# Side-chain swaps in a nanobody designed against a SPOR domain-containing protein

The target is a SPOR domain-containing protein from Rhodobacterales.

Target sequence: MTRNILTLSIVFLMATGLTATAQAACVAEYKAKRDNPLELYYNVAQISGPCTKANARAQLQAQLARQGLTLLKVLSVRNQ

Starting nanobody, numbered sequentially along the chain: EVQLVESGGGLVQPGGSLRLSCAASGFTSGKAVMAWFRQAPGKEREGVSGISISDGSTYYADSVKGRFTISSDNAKNTVYLQMNSLRPEDTAVYYCARSDYISFHYFNENAYEYWGKGTLVTVSS

Co-folded model of the target and the binder:
């Protein structure tokens, strides 16, 4: 019983610890647009997962599409 | 073609006033954000004030609130920074910046595509 609890707790703590520490804020700066009428936007968003332009682009593209916006460019990503 | 020209810098005593101007030319968009940044010797450049040309909303750094006023004259494509009650720590090169993108991040330098050359403000006895 204690070995099973410890094994599960170790895995849970490692996953929790990794997700907690790995969720140090990744911030992306980006440009987007809305059409009809054309409006251009600069904004900043928090990104989950790997702090890379590729990951930020995929997340932002999906997120912005739900708001009727088109991602134009990811300018930067940085851990805070 | 696209140009931002600052003017109005100079030497002024503590407690004095200056008015900076930023004349913009070569722009066609009425939707813009403009801002003033400053850089003191040996320091990082910091945001001072910003204005949305489309709706007139304004922003100020805490260090200048109540002393500085940003305004625009859209007929002249010019933005102003009225600086009152000047202090020695306001000594810096002041830069005008502009973006054609709507932004609420007035003090993020990456929000701005266009920058002037700067005008020096010295506050000293």
């Amino acid at each position: 019983m204690t070995r099973n609890i410890l094994t599960l707790s170790i895995v849970f703590l490692m996953a929790t610890g990794l997700t907690a520490t790995a969720q140090a804020a990744c911030v992306a700066e980006y440009k987007a647009k809305r059409d009809n009428p054309l409006e251009l936007y600069y904004n900043v968003a928090q990104i989950s997962g790997p702090c890379t332009k590729a990951n930020a682009r995929a997340q932002l593209q999906a997120q912005l599409a739900r708001q009727g916006l088109t991602l134009l460019k990811v300018l930067s990503v940085r851990n805070q | 073609e696209v140009q931002l020209v600052e003017s109005g810098g100079g030497l002024v005593q503590p407690g004095g006033s200056l008015r900076l101007s930023c004349a913009a030319s070569g722009f066609t968009s009425g939707k813009a954000v403009m801002a003033w940044f400053r850089q003191a010797p040996g320091k990082e450049r910091e945001g001072v004030s910003g204005i949305s040309i489309s709706d007139g909303s304004t922003y100020y750094a805490d260090s200048v609130k109540g002393r500085f006023t940003i305004s625009s004259d859209n007929a002249k494509n010019t933005v102003y920074l009225q600086m009152n009650s000047l202090r020695p720590e306001d000594t810096a090169v002041y830069y005008c910046a502009r973006s054609d993108y709507i932004s609420f991040h007035y003090f993020n330098e990456n929000a701005y595509e266009y920058w002037g050359k700067g005008t020096l403000v010295t506050v000293s006895s």

All structures and binding effects were computed, not measured.

## Candidate 1: S103D/N108E

The CDR3 swaps S103D/N108E were predicted to be harmful. In the starting design, which served as the reference, both residues lay against target Y42, and N108 also hydrogen-bonded to it. The candidate could not be placed reliably on the target. Added negative charge near target E29 may have been repulsive, but neither swap was isolated or kept.

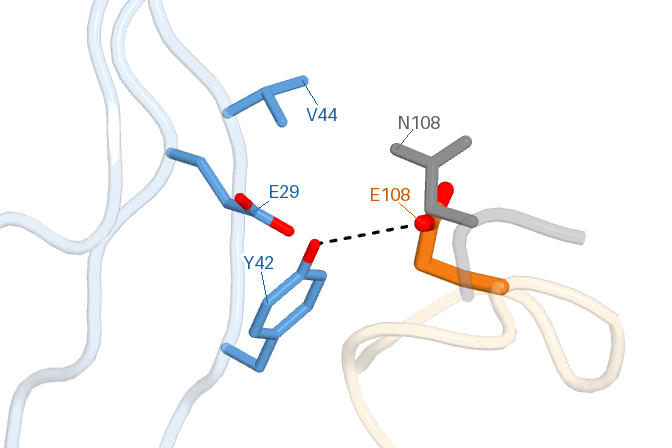
N108E near target E29, Y42 and V44, with the old side chain gray, the new one orange and target residues blue. Dashes in these pictures mark polar contacts in a single prediction; the description keeps to bonds found in a majority of the models.

## Candidate 2: S103P/E113S

With S103P/E113S, computed binding went down, and the reference stayed. Binder S103 had touched target Y42, while E113, also in CDR3, had formed a salt bridge with target K31. No dependable model of the complex emerged. Proline restricts the backbone and serine cannot form a salt bridge, so either swap could have been responsible.

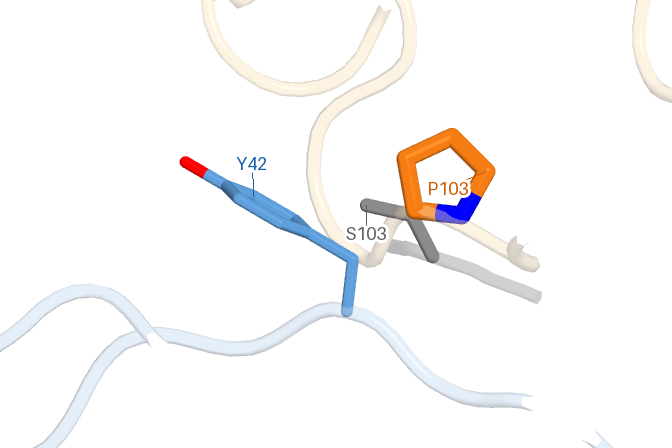
S103P beside target Y42.

## Candidate 3: N108R

N108R was predicted to bind far better and became the reference. The asparagine had contacted only Y42 on the target. Arginine gave up the hydrogen bond to that residue but still lay against it, reached target V44 and formed a salt bridge with target E29. Its long stem and positive tip probably suited a patch where nonpolar surface adjoins an acid.

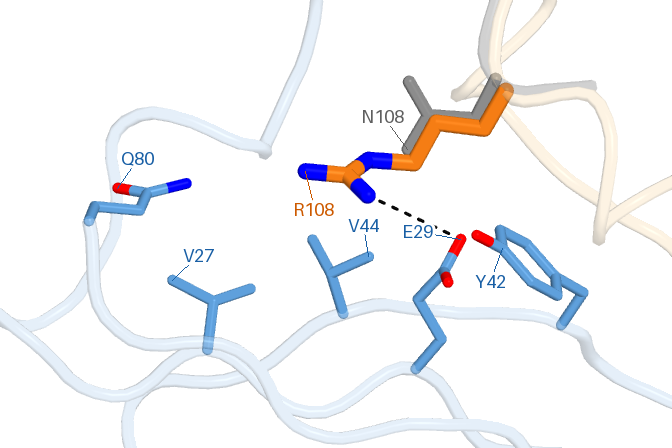
N108R among target V27, E29, Y42, V44 and Q80.

## Candidate 4: Y101W/I102L

The CDR3 pair Y101W/I102L heavily underperformed in silico and was dropped. Tryptophan kept the tyrosine's contacts with target K31, L40 and Y41 and added L72. Leucine preserved the backbone-to-backbone hydrogen bonds with target L40 and Y42, and still touched Y41, but lost the isoleucine's contact with E39. These modest changes did not readily explain so large a decline.

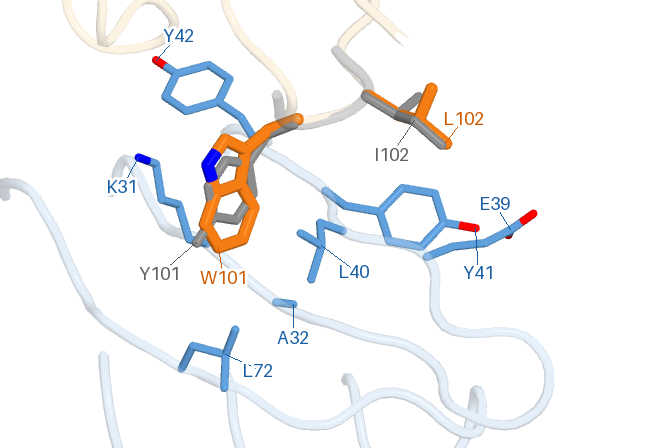
Y101W/I102L with target K31, E39, L40, Y41, Y42 and L72.

## Candidate 5: K31R/Y101Q

K31R/Y101Q was predicted to be strongly deleterious, leaving the reference unchanged. The binder's K31, in CDR1, had made a salt bridge with target E39, while Y101 had rested against the target's own K31, L40 and Y41. The candidate's placement was uncertain. Since arginine retains the positive charge, loss of the aromatic ring was the likelier cause, though an unproven one.

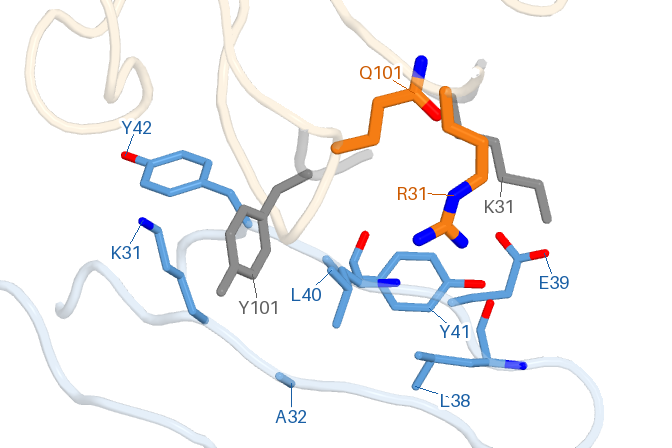
K31R/Y101Q laid onto the earlier design's pose, near target K31, E39, L40 and Y41.

## Candidate 6: S52N/Y101F

Computed binding went up with S52N/Y101F, and both swaps were carried forward. Binder position 52, in CDR2, had no consistent contact with the target before or after. Phenylalanine retained target K31, L40 and Y41 and added Y42 and L72, suggesting that a ring without a hydroxyl suited this largely hydrophobic site.

The gain came despite losing binder K31's salt bridge with target E39 and binder I102's contact with target Y41. It could not be credited to either swap alone.

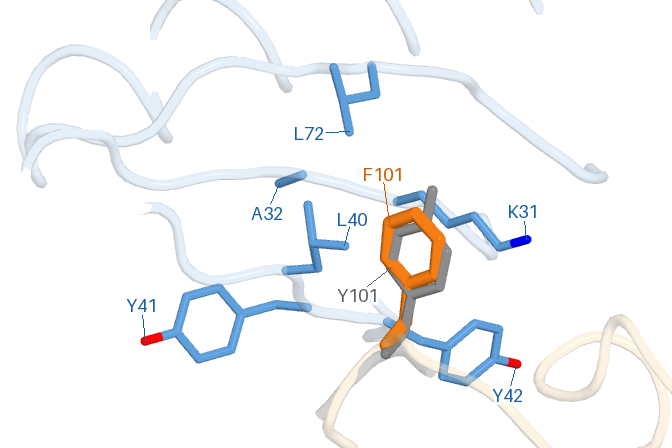
Y101F among target K31, L40, Y41, Y42 and L72.

## Candidate 7: F101Q/S103M

F101Q/S103M was predicted to bind far worse and was discarded. Binder F101 had spanned target K31, L40, Y41, Y42 and L72, with S103 against Y42. As with the earlier glutamine at 101, no trustworthy complex was obtained. This again suggested a need for a ring there, although methionine may also have been too large for position 103.

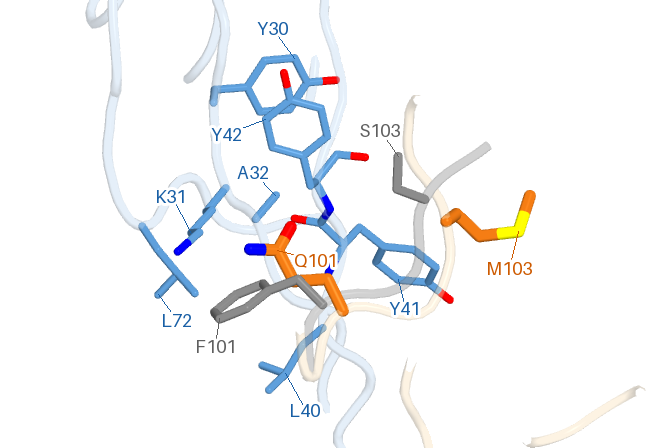
F101Q/S103M laid onto the earlier design's pose, near target K31, L40, Y41, Y42 and L72.

## Candidate 8: F101Y/A111G

The reference was kept over F101Y/A111G, which underperformed in silico. The restored tyrosine lost target L72, and glycine only grazed target Y42, where the CDR3 alanine's methyl group had rested. The salt bridge from binder K31 to target E39 returned, but apparently did not make up for the thinner nonpolar contact.

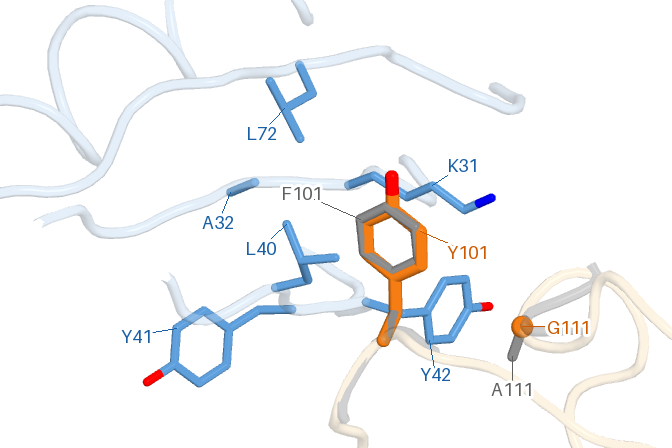
F101Y/A111G with target K31, L40, Y41, Y42 and L72.

## Candidate 9: N52D/S103T

For N52D/S103T, computed binding went down sharply, and the pair was set aside. Binder position 52 still did not engage the target, and threonine touched target Y42 as serine had. Binder K31 regained its salt bridge with target E39 and I102 regained target Y41, while F101 lost target Y42. These mixed shifts left the size of the drop unexplained.

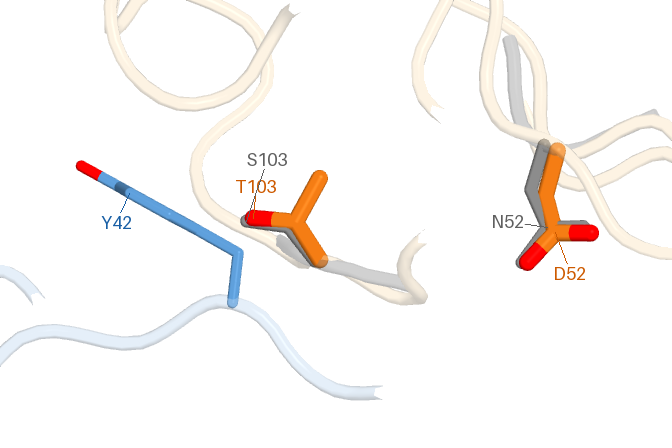
N52D/S103T with target Y42.

## Candidate 10: D100P/S103T

D100P/S103T outperformed the reference in silico and replaced it. In CDR3, D100 had only brushed target L40, whereas proline settled against it. Threonine kept the contact with target Y42 and added a hydrogen bond to its backbone. Binder K31's salt bridge with target E39 also returned.

A nonpolar ring plausibly suited the leucine better than a carboxylate did, and it may have stiffened the loop. Because S103T had also appeared in candidate 9, its value could have depended on its partner, or N52D could have masked a benefit.

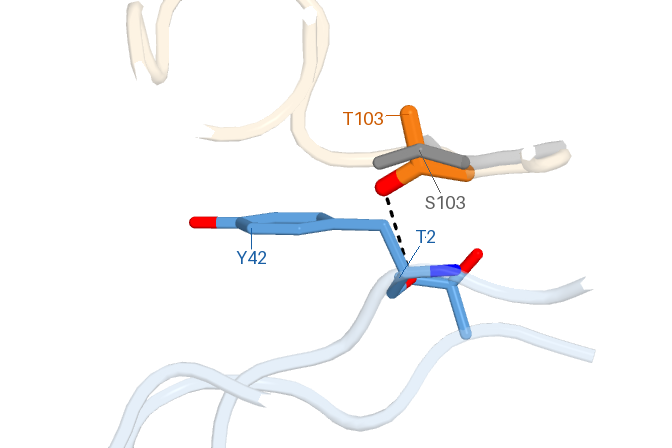
S103T near target T2 and Y42.

## Candidate 11: H105S/R108N

H105S/R108N was predicted to be very harmful and was not adopted. Binder H105, in CDR3, had covered target Y42, N43 and V44 and hydrogen-bonded to N43. R108 had shared Y42 and V44 and paired with target E29. With both side chains shortened, the binder had no reliable position on the target. Undoing N108R probably contributed, so the histidine's share remained unclear.

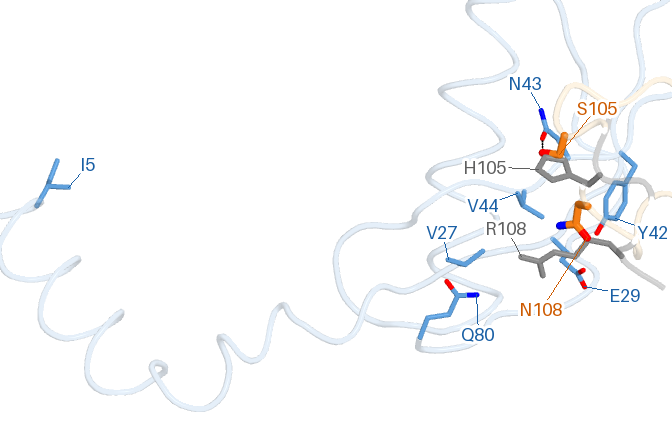
H105S/R108N near target E29, Y42, N43 and V44.

## Candidate 12: I102Y

On its own, I102Y was predicted to bind worse, so isoleucine stayed. The backbone hydrogen bonds to target L40 and Y42 survived, and the tyrosine added contact with target Y41, but binder P100 lost target L40. The larger side chain may have nudged the neighboring part of the loop, so that an added contact brought no net gain.

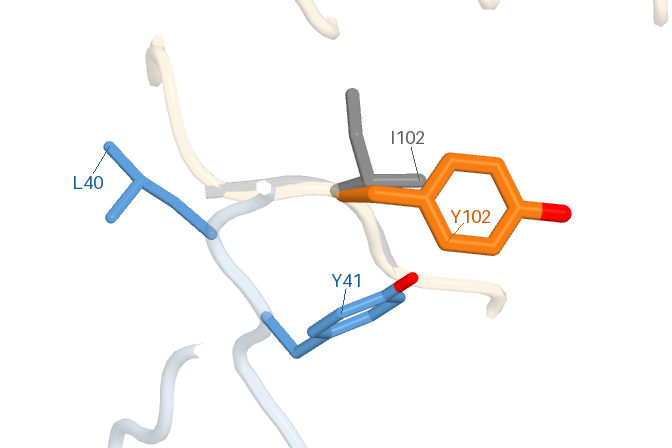
I102Y beside target L40 and Y41.

## Candidate 13: K31F/R108K

K31F/R108K underperformed in silico by a wide margin and was dropped. Phenylalanine at binder position 31 lost the salt bridge with target E39 and found no lasting contact. Lysine at 108 kept target Y42 but lost V44 and the salt bridge with E29, so positive charge did not reproduce arginine's interactions here. Binder I102 gained target Y41, while F101 lost target L72. The lost charge pairs probably mattered, though the two swaps could not be separated.

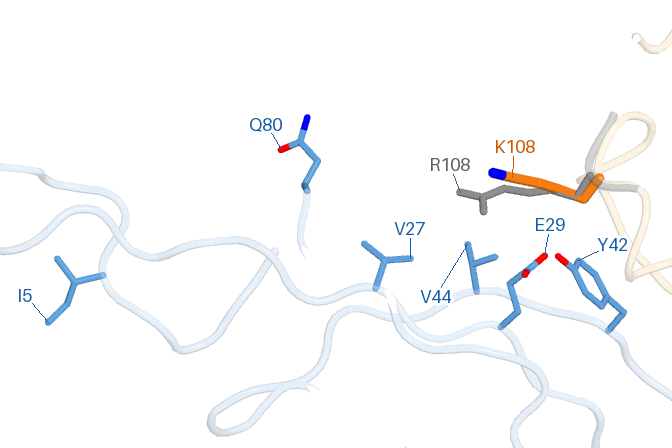
R108K near target E29, Y42 and V44.

## Candidate 14: T103W

The single swap T103W was predicted to be strongly deleterious, and threonine was retained. It had sat against target Y42 and hydrogen-bonded to its backbone. With tryptophan, the complex could not be modelled with confidence. The indole lacks that hydroxyl and probably needed more room than was available so close to the target strand.

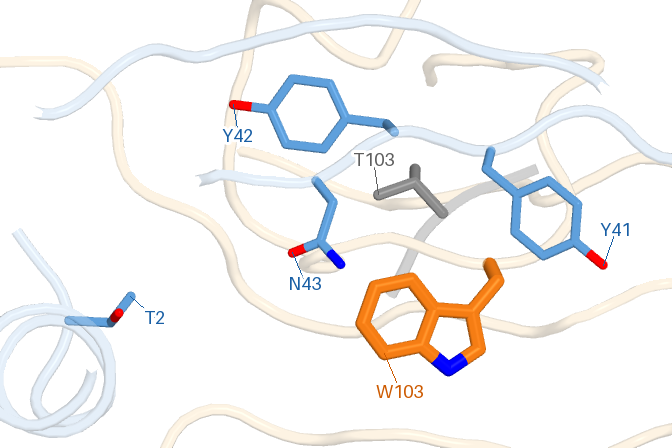
T103W near target Y41, Y42 and N43.

## Candidate 15: F104R/H105Y

F104R/H105Y was predicted to be roughly neutral, and the reference stood. Neither phenylalanine nor arginine at CDR3 position 104 held on to the target. Tyrosine at 105 covered target Y42, N43 and V44 as histidine had, but without the hydrogen bond to N43. Unless the swaps offset each other, the ring mattered more than that bond.

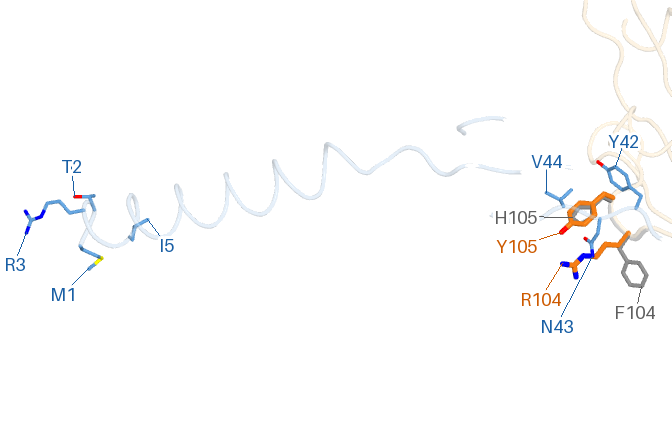
F104R/H105Y with target T2, Y42, N43 and V44.

## Candidate 16: A111Q

Computed binding went down steeply with A111Q, which was not kept. Glutamine still touched target Y42, as alanine had, but binder R108 lost target V44. The longer polar side chain may have crowded the area and displaced the arginine. Taken with the glycine in candidate 8, this suggested that a methyl group was about the size this spot could use.

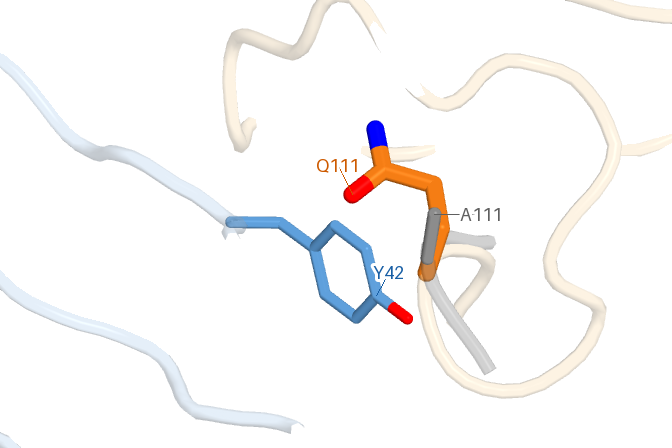
A111Q beside target Y42.

## Candidate 17: F104L

F104L was predicted to be harmless but no real improvement, so the reference remained. Neither side chain made persistent contact with the target. As with the arginine tried there, binder position 104 appeared to contribute little to the interface.

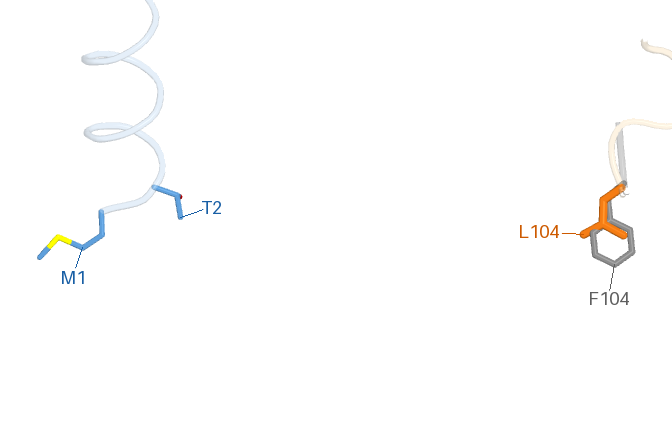
F104L near target M1 and T2.

## The resulting design

The best design overall was candidate 10, which carried S52N/D100P/Y101F/S103T/N108R. It was predicted to bind far better than the starting nanobody, with a confidently modelled interface.

Its sequence: EVQLVESGGGLVQPGGSLRLSCAASGFTSGKAVMAWFRQAPGKEREGVSGINISDGSTYYADSVKGRFTISSDNAKNTVYLQMNSLRPEDTAVYYCARSPFITFHYFRENAYEYWGKGTLVTVSS

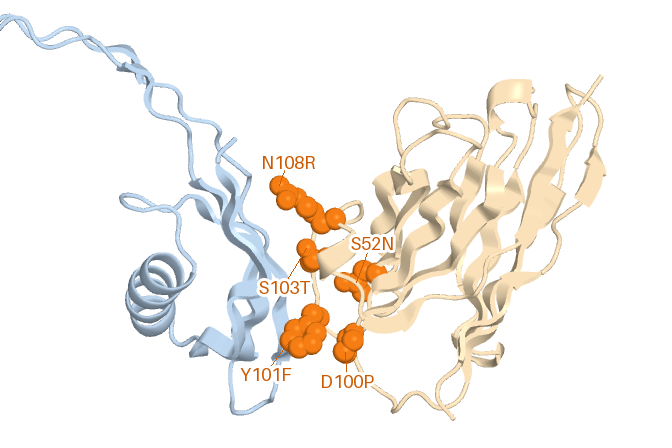
The whole final complex, with the target pale blue, the binder pale orange and side chains that differ from the start as orange spheres.

## What this target wants from a binder

The predictions favored a CDR3 lying along the target strand from E39 to V44, with binder I102 hydrogen-bonded backbone to backbone with target L40 and Y42. Target Y42 was the hub, also touched by binder positions 101, 103, 105, 108 and 111.

The clearest preference was for arginine at binder position 108, reaching target E29 while lying across Y42 and V44. Evidence from paired swaps supported proline at 100 against target L40, phenylalanine at 101 reaching target L72, and a ring at 105, either histidine or tyrosine. Small side chains suited the spots close to target Y42: threonine at 103, bonding to its backbone, and alanine at 111. Isoleucine remained the preferred residue at 102.

Around this core, the favored design paired binder K31 with target E39 and binder E113 with target K31, while binder N110 hydrogen-bonded to target E29. Their separate contributions were not established. Binder position 104 tolerated change, whereas position 52 could not be assumed free despite its lack of contacts.

The predictions argued most directly against tyrosine at 102, tryptophan at 103 and glutamine at 111. They also disfavored, always within pairs, glutamine or tryptophan at 101, aspartate at 52, glycine at 111 and any replacement of R108. Overall they favored close fit and well-placed charge over added bulk.